# Substitutions in a minibinder against a DddA-like deaminase

The binder covered a surface of strands, helices and loops on the DddA-like double-stranded DNA deaminase toxin of Amycolatopsis halotolerans. There, aromatic and methionine side chains formed a hydrophobic patch bordered by threonines and acidic residues.

Target sequence: MTGYAVVDGMPFGRITATQNDTWTDTAKERLNEVGAPPGLANHVEVKTAMMAIQTGATDAEVTINHAPCGSEAGETGGCHAHLETILPPGCRLTVLGTDSQGRPYKRTYEGKQR

Starting 77-residue binder: SFKFNANMSKEEAKEFGKEMVKILEKLAKENEEARELLEELREALKKEGSKKYQVNVKVAIFKGMKLIKKLEEEAKS

A model of the two together, with the target as the first chain:
């Protein structure tokens, strides 16, 4: 999965679901802090959330070329189930994409804090 | 001006960080947020061997770019 991130209106660049990149370790730390599954650290949405958290931003966007993780049929506890726990209050992540029918997809996750 | 990229290499981040230090040093004379960011960036650059070096440098650079954009927009008003 590949995404393109914008944080507080500023381009952050291309993100891939690659292990052990700049953002993976900090994502693992956050997942442990909030009690979320550590396997999510590879997800583009989680890496984008970490970019927002680490920079003190309030609004992040990630554009992906697929349906968002966990948002389709067969709702398992993917990123969709955990993003609002990962994000702190006052921080929003909007996932933009294309569903399996080629239509625009948009979903905003609002941080809840633990 | 430099373009921020989350995928920039360690070497690119170091060079960008050094240029950002120069910019923040000038801004810090009259801007407290710039002074705080300058200290954050300098501390990150000192720890080149640490595991979090690239994250800390890239984060500080991005914060600096955001401050610069904010100040430029304020100057246009």
């Amino acid at each position: 999965m590949t995404g393109y991130a914008v944080v507080d209106g500023m381009p952050f660049g291309r993100i891939t679901a690659t292990q052990n990149d700049t953002w993976t370790d900090t994502a693992k730390e956050r997942l442990n802090e909030v009690g979320a599954p550590p396997g999510l650290a590879n997800h583009v949405e989680v890496k984008t959330a970490m970019m927002a958290i680490q920079t003190g931003a309030t609004d992040a966007e990630v554009t992906i070329n697929h349906a968002p993780c966990g948002s389709e049929a067969g709702e398992t506890g993917g990123c969709h189930a955990h993003l609002e726990t990962i994000l702190p209050p006052g921080c929003r992540l909007t996932v933009l994409g294309t569903d399996s029918q080629g239509r625009p997809y948009k979903r905003t996750y609002e941080g809840k804090q633990r | 001006s430099f373009k921020f990229n989350a995928n920039m290499s360690k070497e690119e981040a170091k060079e960008f960080g050094k240029e950002m230090v120069k910019i923040l040093e000038k801004l810090a004379k009259e801007n407290e947020e710039a002074r705080e960011l300058l200290e954050e960036l300098r501390e990150a650059l000192k720890k080149e061997g640490s595991k979090k070096y690239q994250v800390n440098v890239k984060v500080a650079i991005f914060k600096g770019m955001k401050l610069i954009k904010k100040l430029e927009e304020e100057a246009k008003s």

The binder's Phe4, Ala6 and Asn7 lay along a target strand, with Ala6 hydrogen-bonded backbone to backbone with target Phe12. From the binder's third helix, Val59 and Phe62 rested on the hydrophobic patch, while its Lys52 and Lys66 formed salt bridges with target Glu29 and Asp8, respectively.

All structures and binding effects were computed, not measured. Each mutant was made from, and compared with, the best design so far, and substitutions were kept only where stated.

## Phe62Leu, Lys63Arg and Lys69Gly

With Phe62Leu, Lys63Arg and Lys69Gly introduced, predicted affinity fell sharply. Phe62 had contacted target Val7, Met10, Phe12 and Thr55, with the lysines also covering Thr55 and Met10. The mutant could not be placed reliably. Losing the ring may have mattered, as may glycine's tendency to destabilize helices.

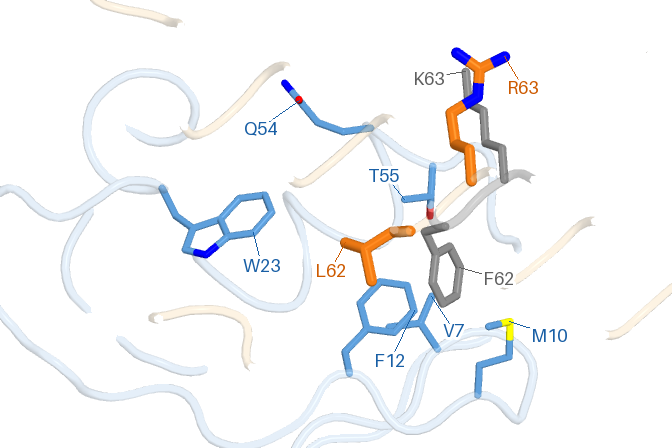
Phe62Leu and Lys63Arg, with old side chains gray, new ones orange and target residues, including Met10, Phe12 and Thr55, blue. Each close-up shows one of several predicted models, with close polar atoms joined by dashes; the description keeps to bonds found in a majority of the models.

## Val59Met and Lys63Leu

Val59Met and Lys63Leu probably left the binder far less tightly bound, according to the prediction. Val59 had fitted against target Trp23, Gln54 and Thr55, and Lys63 against Thr55. Methionine may have been too long, but no dependable complex emerged to show this.

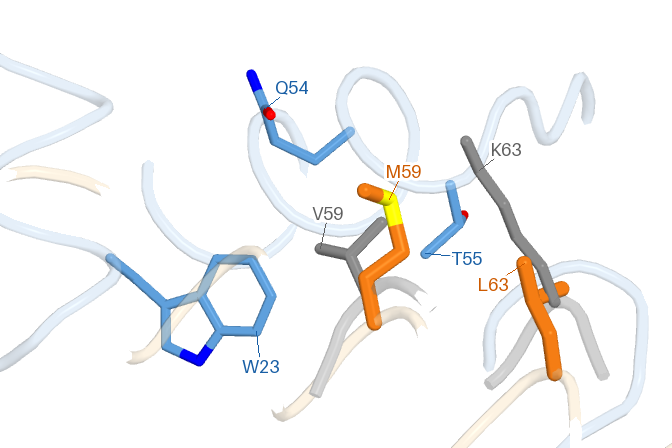
Val59Met and Lys63Leu beside target Trp23, Gln54 and Thr55.

## Phe4Ile, Asn5Tyr and Phe62Ile

A binder carrying Phe4Ile, Asn5Tyr and Phe62Ile was expected to lose much of its affinity. Both phenylalanines had leaned on target Phe12, which Asn5 only grazed. Removing two aromatic partners was a plausible cause, although the mutant's placement was uncertain.

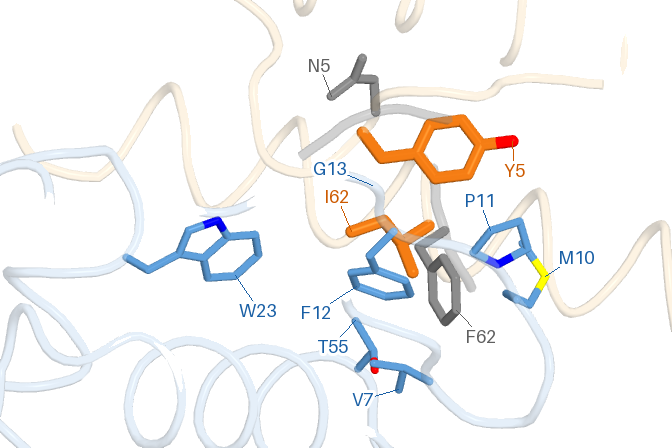
Phe62Ile and Asn5Tyr near target Met10, Pro11 and Phe12.

## Phe4Ile and Phe62Leu

With Phe4Ile and Phe62Leu in place, computed affinity fell. Ile4 lost the contact with target Phe12. Leu62 kept target Phe12 and Thr55 and reached Trp23, but gave up Val7 and Met10. The aliphatic side chains apparently covered the patch less well than the rings.

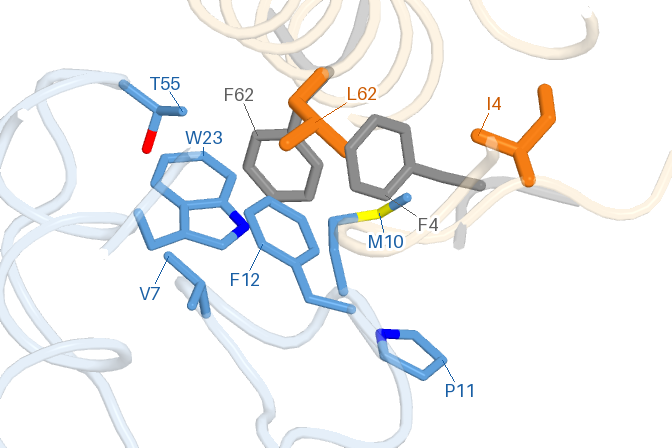
Phe62Leu and Phe4Ile with target Val7, Met10, Phe12 and Trp23.

## Lys66Arg and Leu67Ala

Lys66Arg and Leu67Ala probably tightened binding, as modelled. Arg66 preserved the salt bridge to target Asp8, added packing against target Met10 and donated a hydrogen bond to the backbone of target Thr55. Arginine's broad guanidinium group can serve several partners at once. Position 67 made no lasting contact, though its contribution was not isolated. Both substitutions were carried forward.

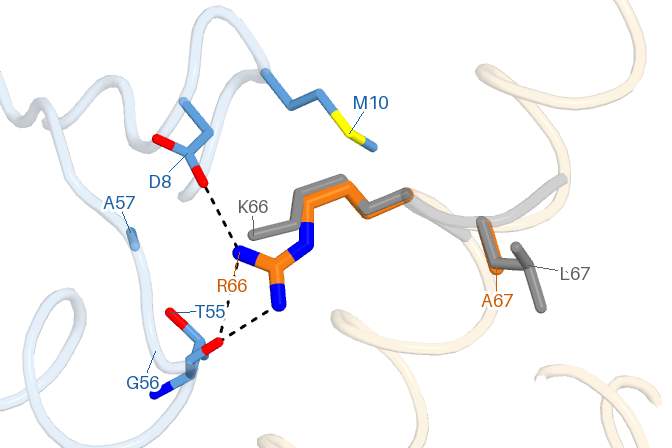
Lys66Arg and Leu67Ala with target Asp8, Met10 and Thr55.

## Ala6Trp, Val55His and Lys58Asn

Given Ala6Trp, Val55His and Lys58Asn, the binder was predicted to bind far more weakly. Trp6 still touched target Phe12 and Trp23 but lost alanine's backbone hydrogen bonds to both, suggesting that its bulk displaced the loop. His55 gained a hydrogen bond to target Thr22, while binder positions 54 and 58 lost theirs.

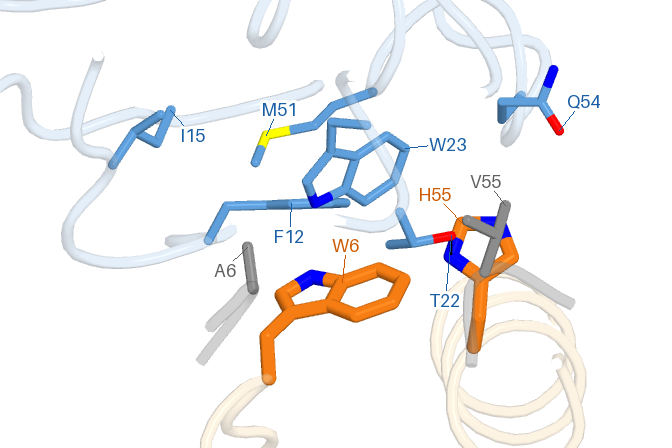
Ala6Trp and Val55His beside target Phe12, Thr22 and Trp23.

## Asn5Ser and Val55Leu

With Asn5Ser and Val55Leu introduced, predicted affinity rose. On the third helix, Val55 had reached only target Thr22, whereas Leu55 also met Trp23, Thr26 and Gln54. Position 5 remained marginal. Leucine's longer reach plausibly outweighed losses elsewhere, including Ala6's contact with target Met51. This mutant became the best design so far.

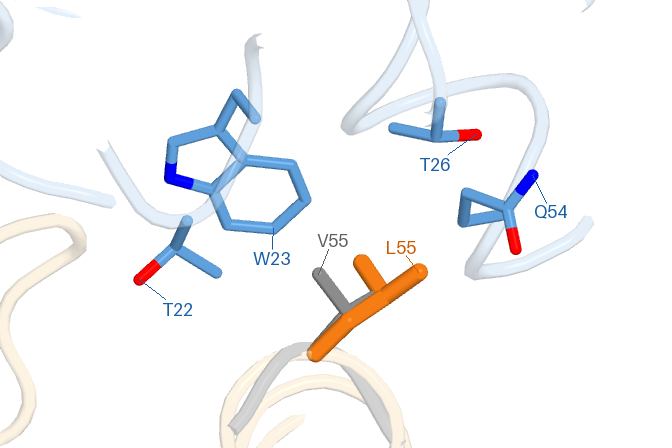
Val55Leu among target Thr22, Trp23, Thr26 and Gln54.

## Phe4Tyr, Ala6Val and Leu55Ile

Phe4Tyr, Ala6Val and Leu55Ile probably loosened binding greatly, by the computed comparison. Tyr4 retained target Phe12, but Val6 lost the backbone hydrogen bonds to target Phe12 and Trp23, and Ile55 no longer reached target Thr26 or Gln54. Branching close to the backbone may have suited these positions poorly.

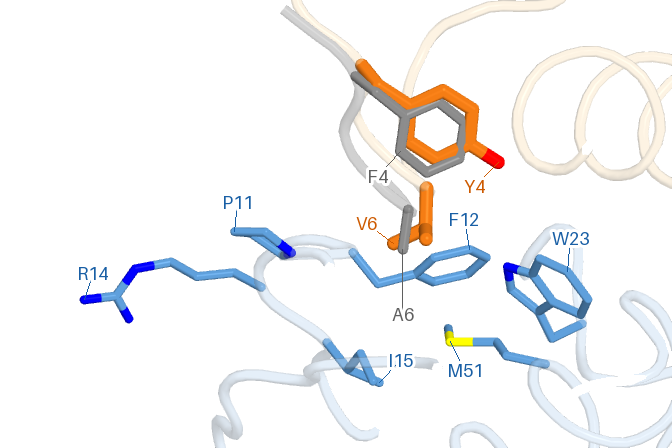
Ala6Val and Phe4Tyr near target Phe12, Trp23 and Met51.

## Asn7Gln and Val59Trp

A binder bearing Asn7Gln and Val59Trp was expected to suffer a large fall in affinity. Asn7 had only brushed target Arg14, whereas Val59 sat against target Trp23, Gln54 and Thr55. Crowding by tryptophan seemed likely, but there was no trustworthy arrangement to inspect.

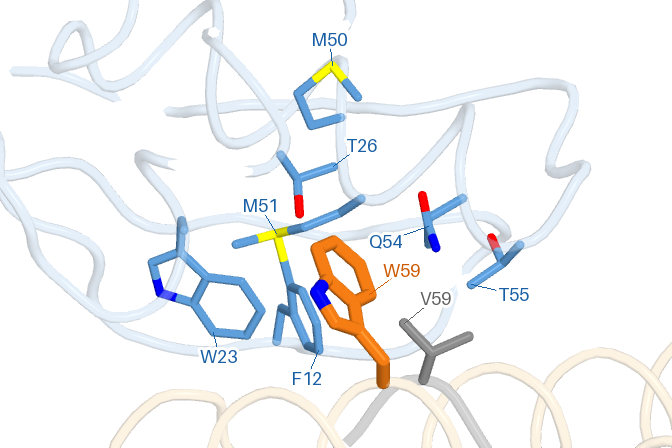
Val59Trp with target Trp23, Met51, Gln54 and Thr55.

## Lys51Tyr and Arg66Ser

Once Lys51Tyr and Arg66Ser were introduced, modelled affinity dropped steeply. Loop position 51 stayed peripheral. Ser66 lost arginine's salt bridge to target Asp8 and hydrogen bond to target Thr55, and scarcely reached Met10. Serine was presumably too short to span the gap.

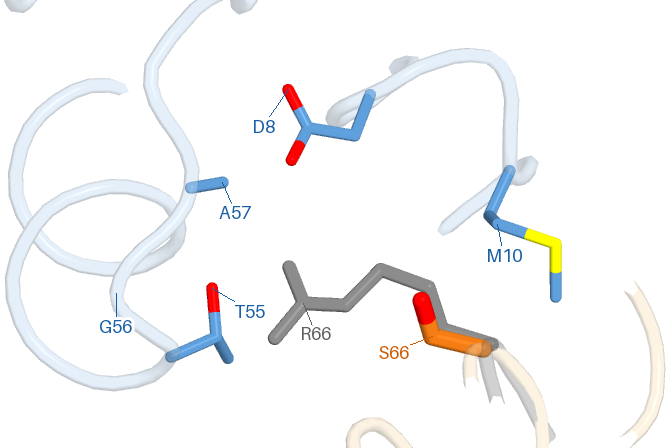
Arg66Ser near target Asp8, Met10 and Thr55.

## Asn31Ser, Leu37Ile and Lys58Ile

By prediction, Asn31Ser, Leu37Ile and Lys58Ile probably left the binder more tightly bound. Positions 31 and 37 lay off the interface, and Ile58 traded a hydrogen bond to target Thr22 for a glancing contact with Trp23, which hardly explained the gain. The effect may have been indirect, since Ala6 regained target Met51 and Asn7 again bonded to the backbone of target Arg14. All three substitutions were kept.

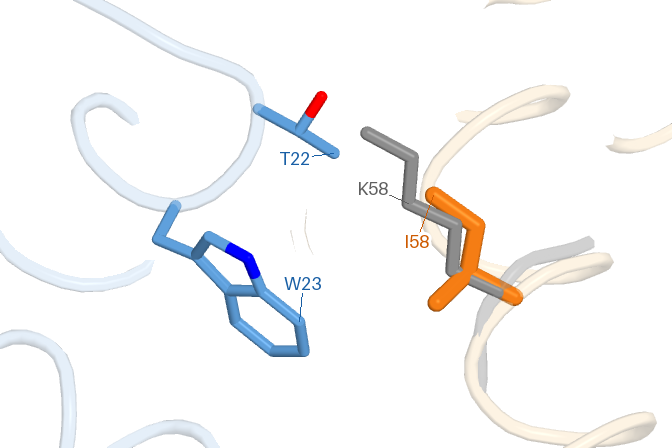
Lys58Ile beside target Thr22 and Trp23.

## Arg35Lys and Glu39Ala

If the binder carried Arg35Lys and Glu39Ala, its affinity was expected to hold steady. Neither second-helix position engaged the target before or after. The two contacts just regained by Ala6 and Asn7 disappeared again, suggesting that they were not decisive.

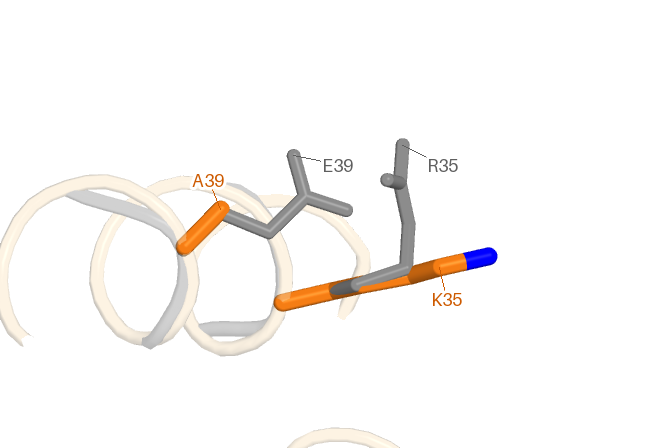
Arg35Lys and Glu39Ala, with no target residue close enough to show.

## Ala6Gln, Phe62Tyr and Lys69Ile

With Ala6Gln, Phe62Tyr and Lys69Ile present, predicted affinity fell greatly. Gln6 and Tyr62 kept their predecessors' packing and added hydrogen bonds to the target backbone at Arg14 and Val7, while Ile69 still met target Met10. Although Asn7 lost its bond to Arg14, the contacts explained little. Burying polar groups may have cost more than their bonds repaid.

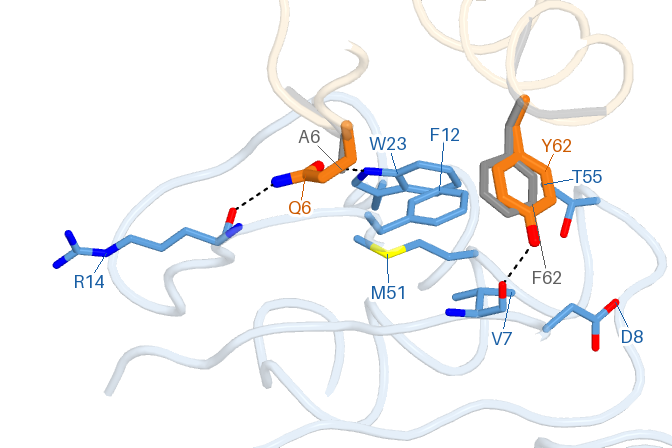
Ala6Gln and Phe62Tyr with target Val7, Phe12, Arg14 and Trp23.

## Leu55Ile and Phe62Val

Leu55Ile and Phe62Val probably weakened binding, as computed. Ile55 matched leucine's current contacts with target Trp23 and Thr26. Val62, like leucine earlier, failed to reach target Val7 and Met10, again suggesting that this position needed the span of a ring.

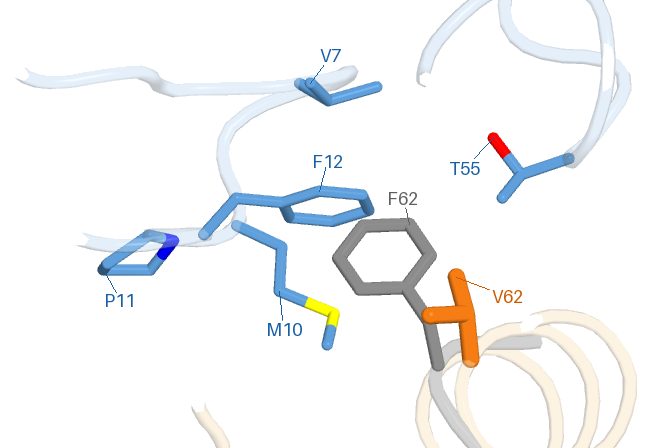
Phe62Val facing target Val7, Met10, Phe12 and Thr55.

## Val59Leu and Arg66Thr

For a binder with Val59Leu and Arg66Thr, a steep fall in affinity was predicted. No convincing binding mode was found. Threonine could hardly replace arginine's salt bridge to target Asp8, and leucine may have crowded valine's site beside target Trp23.

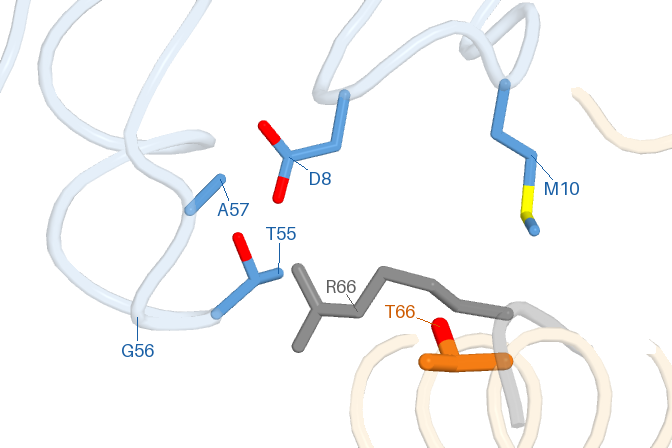
Arg66Thr near target Asp8, Met10 and Thr55.

## Lys26Glu and Lys46Ala

With Lys26Glu and Lys46Ala introduced, computed affinity stayed about level. These positions in the first and second helices had no persistent target contacts in either form, which probably explained why their change in charge was tolerated.

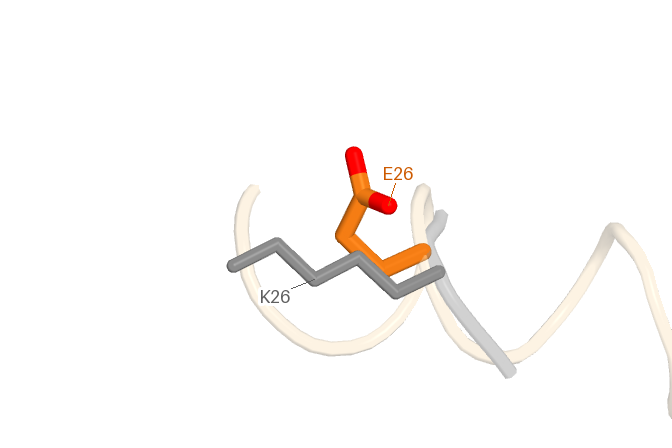
Lys26Glu, with no target residue near enough to draw.

## Phe4Val, Ser5Tyr and Phe62Lys

Phe4Val, Ser5Tyr and Phe62Lys probably left modelled binding much weaker. Val4 touched target Pro11 and Phe12, and Tyr5 merely skimmed the strand. Lys62 lost target Val7 and Thr55 and brought a charge near Met10 and Phe12, a likely penalty on so nonpolar a surface.

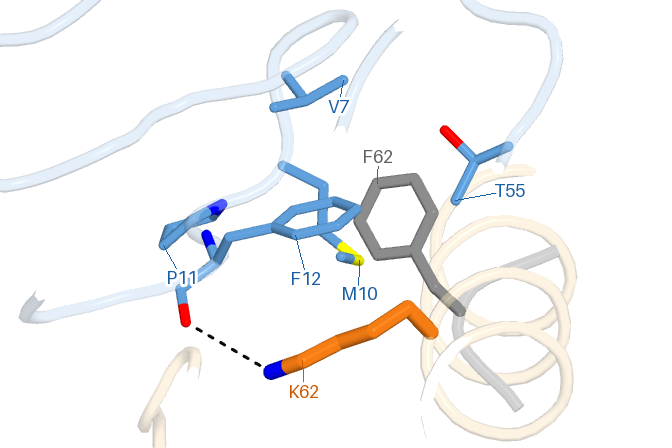
Phe62Lys with target Val7, Met10, Phe12 and Thr55.

## Phe4Leu, Lys52Asn and Leu55Thr

A binder carrying Phe4Leu, Lys52Asn and Leu55Thr was expected to lose affinity. Leu4 still contacted target Phe12, but neutral Asn52 forfeited the salt bridge to target Glu29. The new threonine lost target Thr26, and its hydrogen bonds to target Thr22 apparently did not compensate.

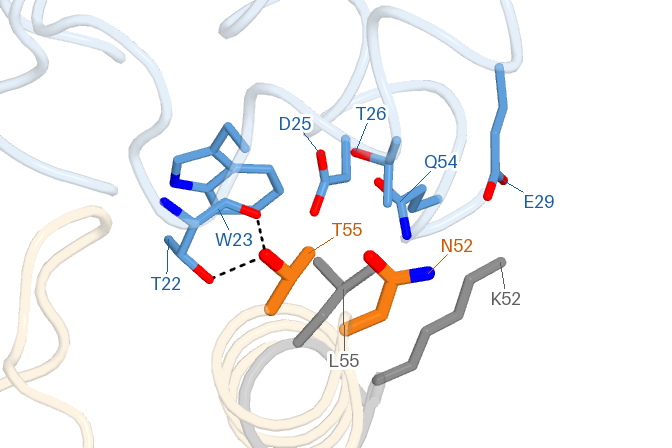
Leu55Thr and Lys52Asn beside target Thr22, Thr26 and Glu29.

## Ser5Trp and Ala6Tyr

With Ser5Trp and Ala6Tyr in place, predicted affinity declined. Trp5 settled against target Phe12, and Tyr6 kept the backbone pairing while adding hydrogen bonds to target Thr16, Asp21 and Lys47. However, Phe4 lost target Phe12 and Val59 lost target Trp23, so the large rings may have displaced more useful packing.

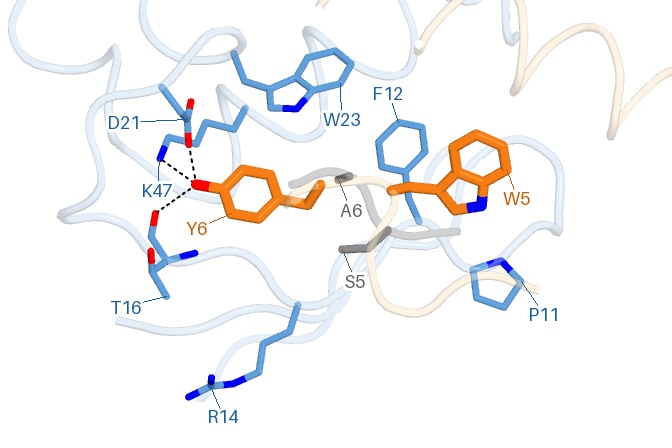
Ala6Tyr and Ser5Trp among target Phe12, Thr16, Asp21 and Lys47.

## The final design and what the target favored

The best design overall combined Asn5Ser, Asn31Ser, Leu37Ile, Val55Leu, Lys58Ile, Lys66Arg and Leu67Ala. Its interface was modelled with confidence, and it was predicted to bind far better than the starting design.

Final sequence: SFKFSANMSKEEAKEFGKEMVKILEKLAKESEEAREILEELREALKKEGSKKYQLNVIVAIFKGMRAIKKLEEEAKS

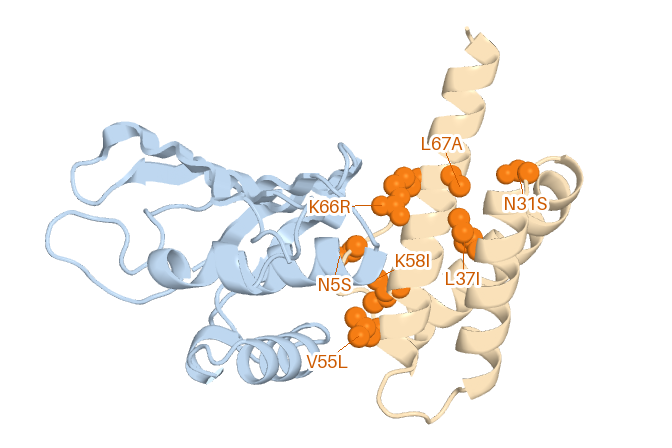
The final complex, with the target pale blue, the binder pale orange and substituted side chains as orange spheres.

The predictions favored a closely fitted hydrophobic center on the binder's third helix: Phe62 spanning target Val7, Met10 and Phe12, compact Val59 against target Trp23, and Leu55 reaching target Trp23 and Thr26. In the binder's loop, they favored Phe4 beside target Phe12 and a small Ala6 paired with that residue's backbone. At the edges, positively charged Lys52 and Arg66 complemented target Glu29 and Asp8.

Because substitutions came in groups, these individual preferences remained inferences. Predicted binding was nevertheless poorer in every mutant that enlarged Ala6 or Val59, replaced Phe4 or Phe62, or removed either salt bridge, even when new hydrogen bonds appeared.